# Designing a minibinder for an immunity protein 35 domain

A tyrosine, set in a helix beside proline-rich loops, is the only aromatic residue at this site. The target is an immunity protein 35 domain-containing protein from Hyphomicrobiales, possibly just one domain of it, and the binder is an 89-residue helical miniprotein. Every structure and every effect on binding here is computed, not measured.

Target: MDVHNAAEAETIFRTKFLSTLKHDFVVLETQEHDFGWVFLYTTRRYVETKDPSTLVPGSGPVVVLRNGDVVPLTTSAPPDMAIAAFEADWRKAQGR

Starting binder: SKEVDRLVKRLFKKNGGDPKAVIENTVNVLRKRGIDPELVDKYRNLLWQVAYEPSLEEIMELFKQIFKMMAKDFGMEVEELLELALKGR

Each round makes replacements in the best binder so far, called the reference. Replaced residues are always the binder's, and the partners they touch are the target's.

## The glycine loop and the tyrosine helix

Round 1 makes Asn45→His/Glu53→Trp/Leu62→Trp. Asn45 hydrogen-bonds to the target backbone at Gly58 and Ser59, Glu53 makes polar contacts with Tyr46 and Lys50, and Leu62 rests against Tyr46 and Pro52. Which way does predicted affinity move? Sharply downward. No reliable bound arrangement emerges, perhaps because bulky rings crowd the interface.

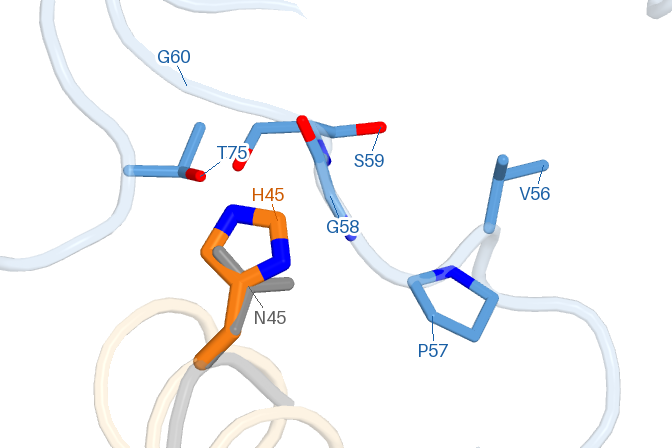
Asn45→His laid onto the reference pose near target Gly58 and Ser59, with the old side chain gray, the new one orange and target residues blue. Only one of the repeated predictions is pictured each time, with dashes for its possible hydrogen bonds; some don't hold up in repeat predictions, and the text doesn't count them.

Round 2 makes Tyr52→Phe/Glu53→Leu. Tyr52 lies against target Pro79, and Glu53 hydrogen-bonds to Tyr46 and pairs with Lys50. Would these be worth keeping? No, predicted binding declines steeply. Phe52 adds contacts with Leu28 and Leu40, but Leu53 only grazes Tyr46. Losing the carboxylate, which serves both a hydroxyl and a positive charge, is the likelier cause.

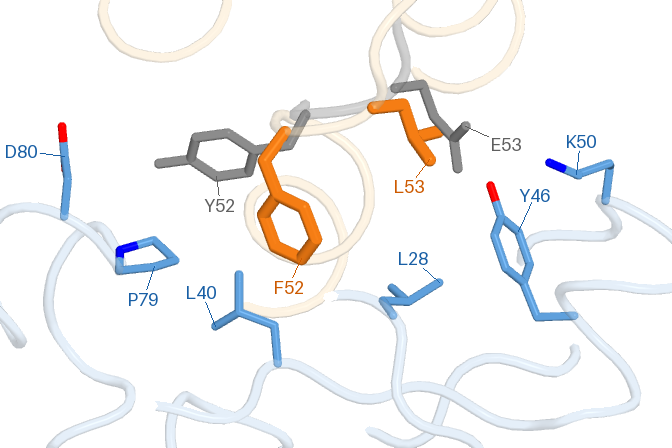
Tyr52→Phe/Glu53→Leu beside target Leu28, Leu40, Tyr46, Lys50 and Pro79.

In round 3, Lys42→Pro/Glu58→Gln alters a contact with target Pro57 and a salt bridge to Lys50. Does the variant gain or lose affinity? It is predicted to lose. Pro42 hardly reaches Pro57, and Gln58 has no lasting partner. Proline lacks a backbone NH, so it may also disturb the binder's third helix.

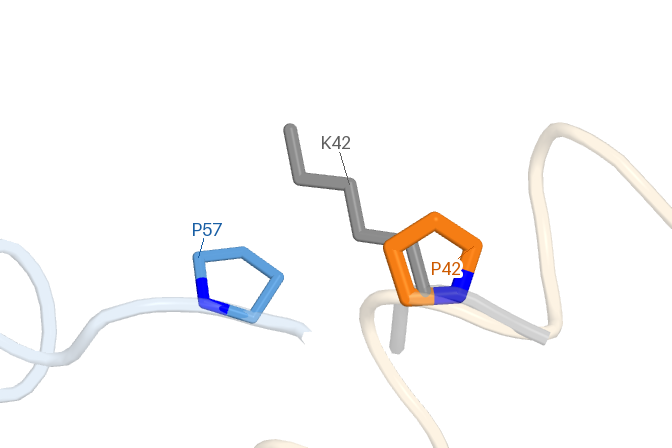
Lys42→Pro next to target Pro57.

Round 4 makes Asn25→Val/Asn45→Gln/Gln65→Lys. Asn25 has no regular partner, Asn45 holds the target's Gly58–Ser59 backbone, and Gln65 touches Pro52. Where does predicted affinity go? It stays about level, and the reference stands. Gln45 still bonds to Gly58 and reaches Thr75, while Lys65 keeps Pro52, so an amide seems sufficient at 45. The binder's Glu58 loses its salt bridge without evident cost.

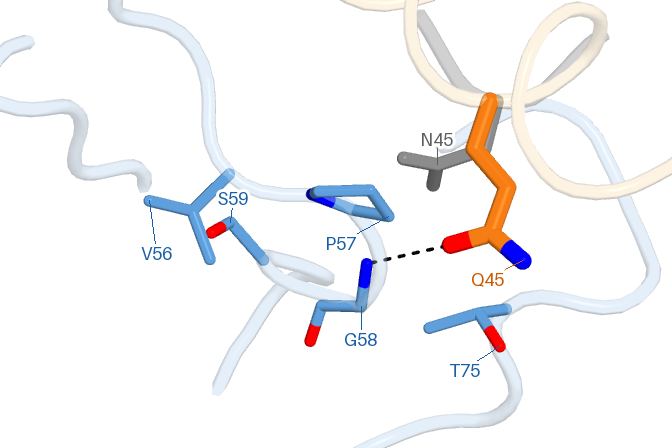
Asn45→Gln beside target Gly58, Ser59 and Thr75.

Round 5 makes Arg44→Tyr/Gln49→Leu/Val50→Leu. Arg44 bonds to the target backbone at Ser76, Gln49 does so at Val56 while touching Leu55, and Val50 meets Tyr46. Is the set worth adopting? No, modelled binding falls heavily. The complex has no dependable pose. Leucine cannot replace glutamine's hydrogen bond, though any of the replacements could be responsible.

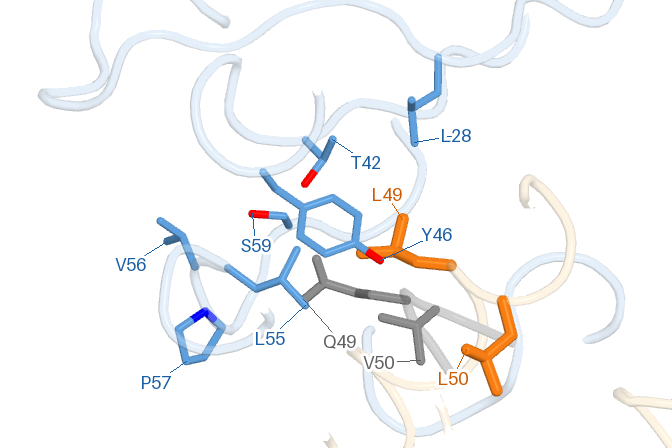
Gln49→Leu/Val50→Leu near target Tyr46, Leu55 and Val56.

Round 6, Asn45→Trp/Glu53→Val/Glu58→Gln, changes the residue holding the target's glycine loop and both glutamates paired with its Lys50. Is affinity gained or lost? A large loss is predicted. Again no trustworthy pose appears. As in round 1, a ring at 45 accompanies the removal of Glu53, so their effects cannot be separated.

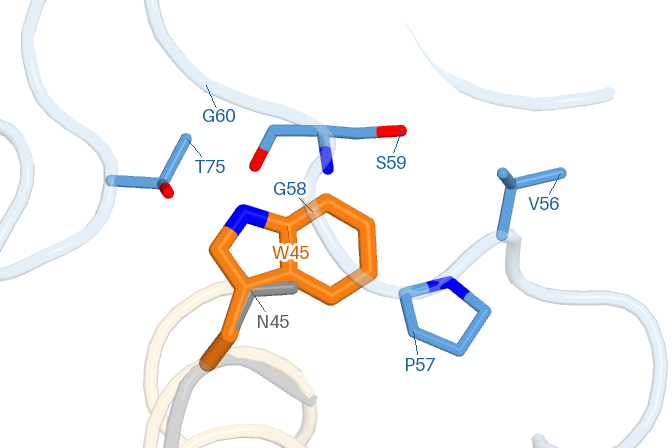
Asn45→Trp laid onto the reference pose along target Val56 to Gly60.

## Around Pro78 and Pro79

Round 7 makes Trp48→Tyr/Leu62→Gly. Trp48 covers target Pro78 and Pro79, while Leu62 touches Tyr46 and Pro52. In which direction does computed affinity shift? Downward. Tyr48 retains Pro78, but Gly62 scarcely meets Pro52. Glycine offers no side chain and tends to destabilize helices, making it the stronger suspect.

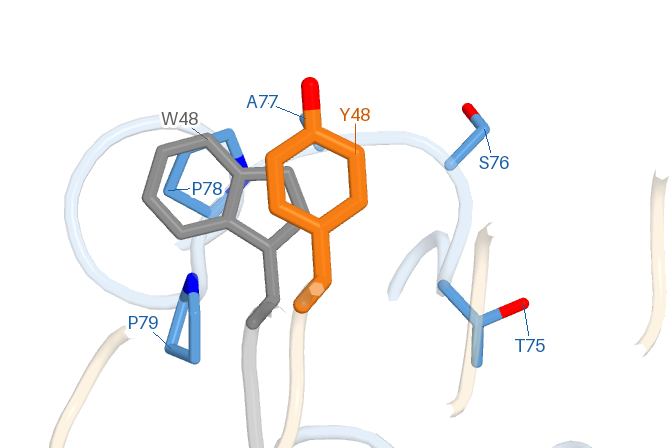
Trp48→Tyr beside target Pro78 and Pro79.

Round 8, Tyr52→His/Glu58→Arg, changes a contact with target Pro79 and a salt bridge to Lys50. Would adopting it help? No, predicted binding weakens. His52 finds no consistent partner, and Arg58 only brushes Lys50. Histidine may be too short, and arginine puts like charges close together.

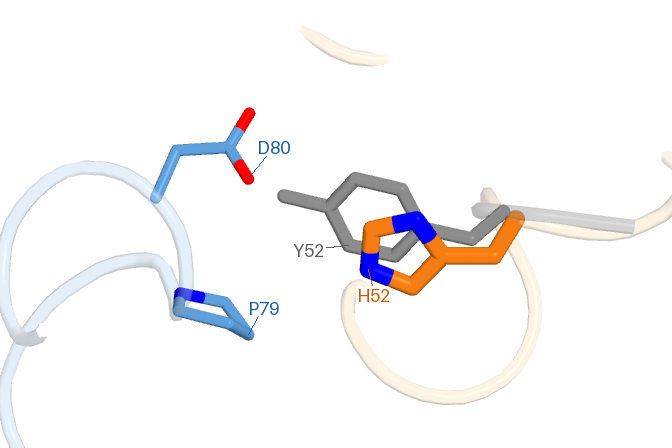
Tyr52→His near target Pro79 and Asp80.

Round 9 makes Arg44→Tyr/Gln49→Phe, where the old residues bond to the target backbone at Ser76 and Val56, respectively. Does affinity rise or fall? It is predicted to fall a long way. Phe49 reaches Leu28, Thr42, Tyr46 and Leu55, while Tyr44 skims Ser76 and Pro78. Both backbone bonds vanish, as does that of the binder's Asn45 to Ser59. Added nonpolar contact apparently cannot compensate.

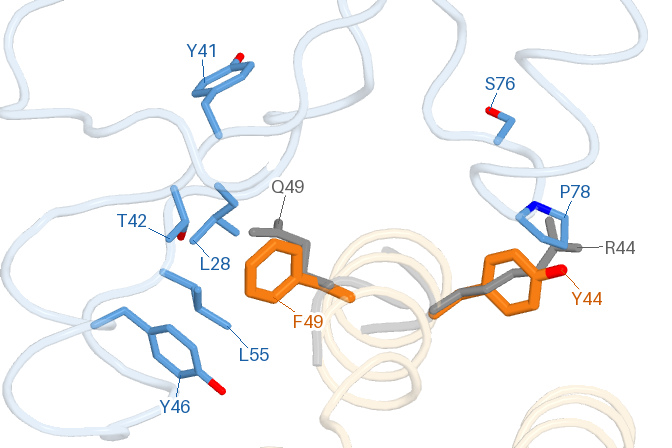
Arg44→Tyr/Gln49→Phe among target Leu28, Thr42, Tyr46, Leu55, Ser76 and Pro78.

Round 10, Arg44→His/Glu58→Asp, shortens the partners of target Ser76 and Lys50. Which way does modelled affinity move? Hardly at all, so the reference stays. His44 just grazes Ser76, and Asp58 holds no contact. Neither original interaction looks essential.

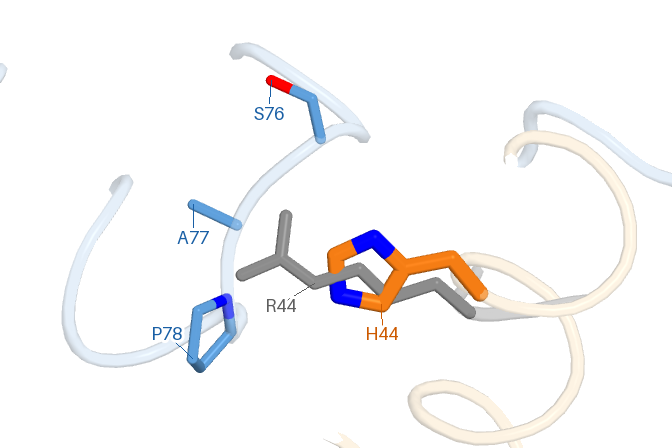
Arg44→His beside target Ser76, Ala77 and Pro78.

Round 11 makes Lys20→Tyr/Tyr52→Arg/Leu62→Ile. Lys20 pairs with target Asp80, Tyr52 touches Pro79, and Leu62 meets Tyr46 and Pro52. Are these worth keeping? Yes, predicted binding improves, and all three enter the new reference. Tyr20 lies against Pro78, Arg52 forms salt bridges with Glu29 and Asp80, and Ile62 touches Lys50 and Pro52. Some backbone bonds from binder positions 44 and 45 lapse. A ring against proline and a positive charge near acids are both plausible gains, but neither is isolated.

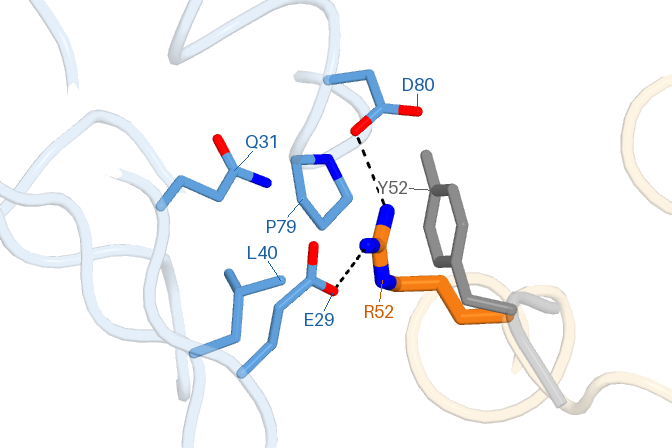
Tyr52→Arg near target Glu29, Leu40, Pro79 and Asp80.

Round 12 makes Thr26→Ile/Trp48→Tyr. Thr26 has no stable target contact, and Trp48 now spans target Ser76, Ala77 and Pro78. Does the variant gain or lose? It gains predicted affinity and becomes the reference, carrying both replacements forward. Tyr48 keeps Ala77 and Pro78, and the binder's Asn45 recovers its bond to Ser59. The smaller ring may let the helix settle, or Ile26, still without a target partner, may steady the fold. This strengthens the suspicion of Gly62 in round 7.

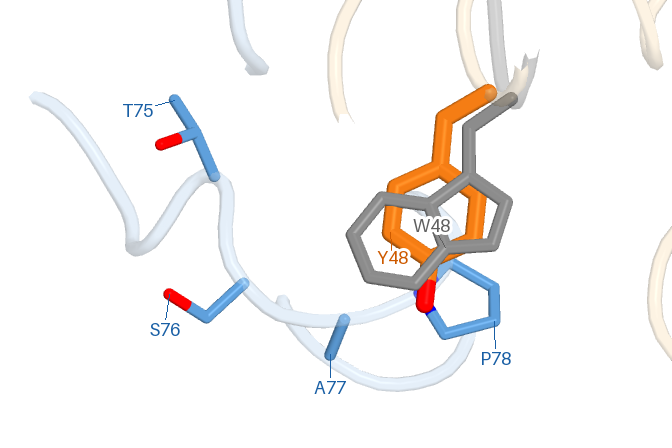
Trp48→Tyr alongside target Thr75 to Pro78.

## The third helix and its neighbors

Round 13 makes Tyr20→Gly/Glu58→Leu. Tyr20 rests on target Pro78, while Glu58 now only brushes Lys50. Where does predicted affinity head? Downward. Leu58 makes contact with Lys50, but Gly20 touches nothing consistently. Losing the ring and putting glycine in the second helix could both contribute.

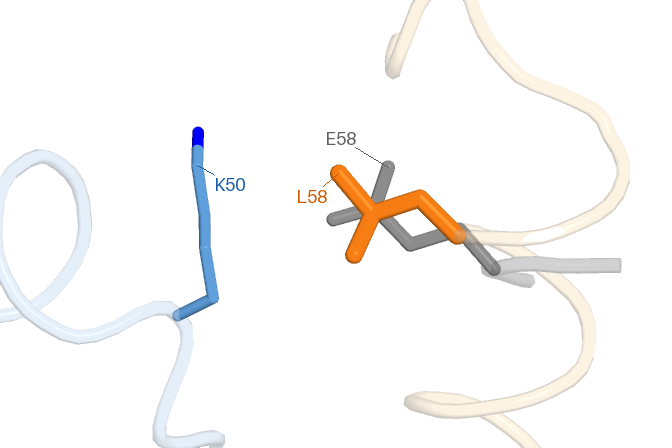
Glu58→Leu next to target Lys50.

Round 14 makes Lys42→Gln/Arg44→Tyr. Lys42 touches target Pro57, and Arg44 again bonds to the Ser76 backbone. Would this pair be worth adopting? No, computed binding drops sharply. Gln42 keeps Pro57, and Tyr44 meets Ser76 and Ala77 without the hydrogen bond. Since histidine was tolerated without that bond, the contacts do not fully explain the drop. Tyrosine's bulk or the loss of positive charges may matter.

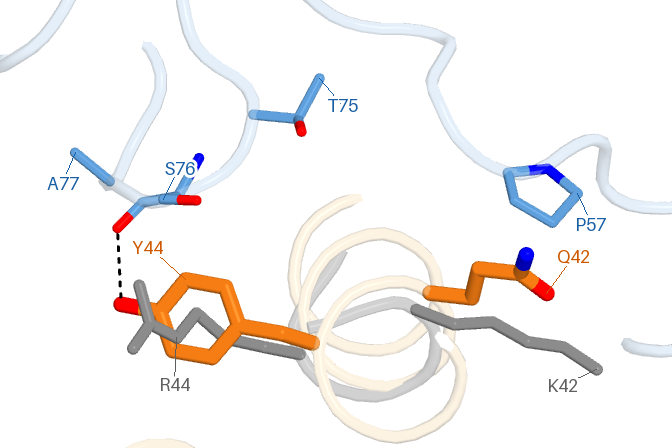
Lys42→Gln/Arg44→Tyr near target Pro57, Ser76 and Ala77.

Round 15 makes Arg44→Leu/Leu46→Tyr/Tyr48→Met. Arg44 bonds to target Ser76, Leu46 sits against Leu55 and Pro57, and Tyr48 covers Ala77 and Pro78. Is affinity won or lost? Much is lost in the prediction. Each new residue keeps the same neighbors, although Leu44 cannot make the hydrogen bond. The contacts explain little here, and the shape of the fit may be what suffers.

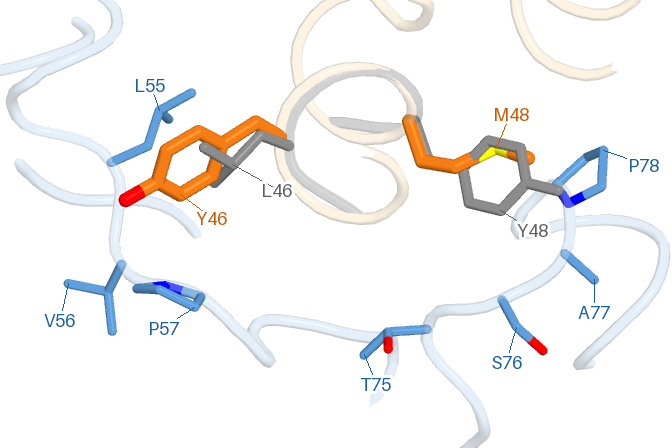
Leu46→Tyr/Tyr48→Met beside target Leu55, Pro57, Ala77 and Pro78.

Round 16, Tyr20→Gly/Asn45→Trp/Leu46→Tyr, changes the partners of target Pro78, Gly58–Ser59 and Leu55 with Pro57, respectively. Which way does expected affinity move? Far downward. Gly20 leaves Pro78, Tyr46 of the binder keeps leucine's partners, and Trp45 spreads across Pro57, Ser59, Gly60, Thr75 and Pro79. Position 45 loses its backbone bonds, as does the binder's Gln49, suggesting that bulk spoils the close approach to this loop.

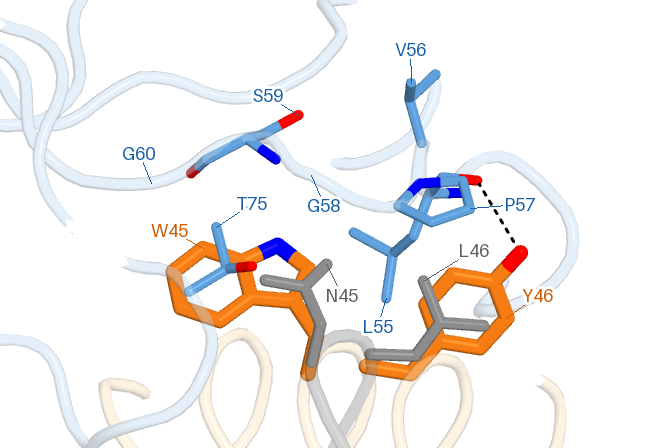
Asn45→Trp/Leu46→Tyr along target Leu55 to Gly60 and Thr75.

Round 17 makes Leu46→Phe/Tyr48→Thr/Ile66→Ala. Leu46 touches target Leu55 and Pro57, Tyr48 touches Ala77 and Pro78, and Ile66 touches Pro52. Should these be kept? No, predicted binding deteriorates greatly. Phe46 adds Val56 and Ala66 retains Pro52, but Thr48 only skims Thr75 and Ala77. The binder's Asn45 shifts from Ser59 toward Thr75. Thinner coverage of the prolines and a displaced helix are plausible causes.

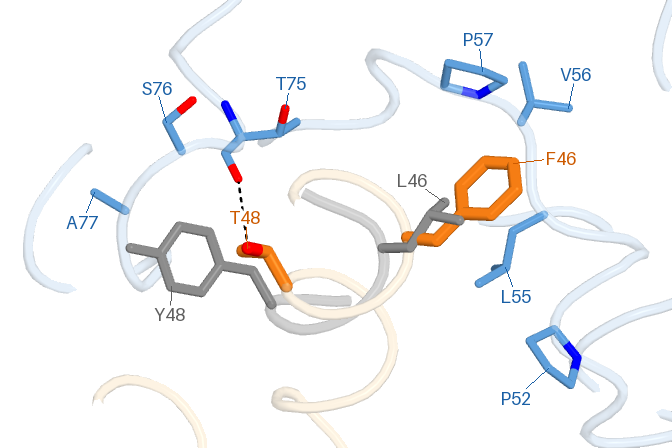
Leu46→Phe/Tyr48→Thr near target Leu55, Val56, Pro57, Thr75 and Ala77.

## Around Pro52 and Pro57

Round 18 makes Lys42→Ser/Ile62→Val/Met69→Ala. Lys42 lies against target Pro57, while Ile62 and Met69 meet Pro52. Does affinity grow or shrink? It is predicted to shrink considerably. Val62 retains Pro52, but Ser42 hardly reaches Pro57 and Ala69 loses contact. The binder's Glu58 regains its salt bridge to Lys50, which apparently cannot offset the shorter side chains.

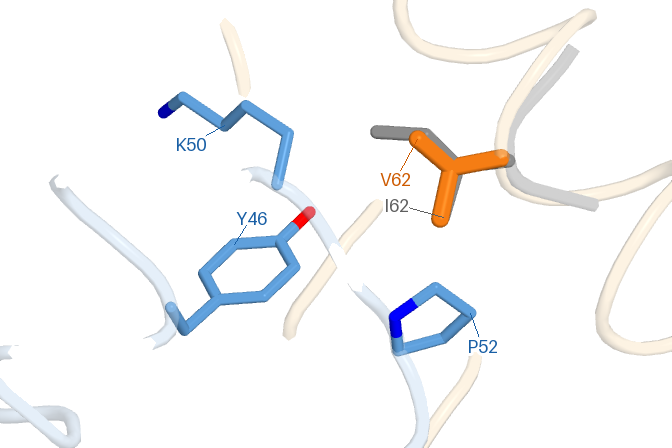
Ile62→Val near target Tyr46, Lys50 and Pro52.

## What the target wants

The best design comes from round 12. It carries Lys20→Tyr/Thr26→Ile/Trp48→Tyr/Tyr52→Arg/Leu62→Ile and is predicted to bind better than the starting binder, with a confidently modelled interface.

Final binder: SKEVDRLVKRLFKKNGGDPYAVIENIVNVLRKRGIDPELVDKYRNLLYQVAREPSLEEIMEIFKQIFKMMAKDFGMEVEELLELALKGR

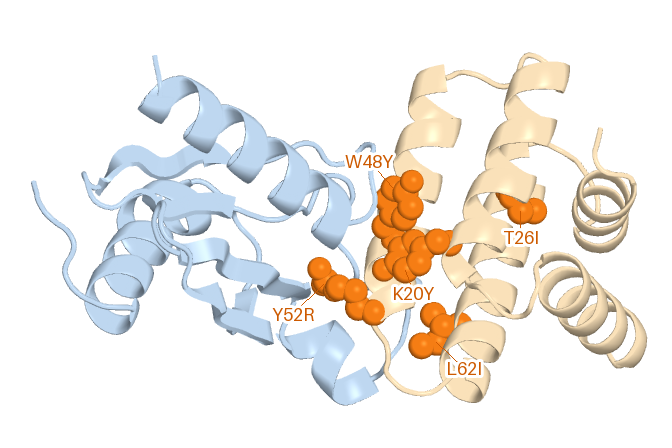
The whole final complex, with the target pale blue, the binder pale orange and side chains that differ from the start as orange spheres.

Because replacements always came in groups, preferences at individual positions are inferences. The predictions favor polar anchors: an amide at binder position 45 and glutamine at 49 for the backbone of target Val56–Ser59, and glutamate at 53 for target Tyr46 and Lys50. Binder position 44, facing Ser76, accepts arginine or histidine, and the salt bridge from binder position 58 looks dispensable.

They also favor well-covered prolines. The binder's Tyr20 and Tyr48 meet Pro78, its Lys42 and Leu46 meet Pro57, and its Ile62, Gln65, Ile66 and Met69 surround Pro52. Its Arg52 lies against target Leu40 and Pro79 in the final model, so the salt bridges of round 11 are uncertain.

In the binder, the predictions argue against rings at 45, 46 or 49, tyrosine or leucine at 44, nonpolar residues at 53, glycine or proline at helical contacts, and much shorter side chains facing the target's prolines.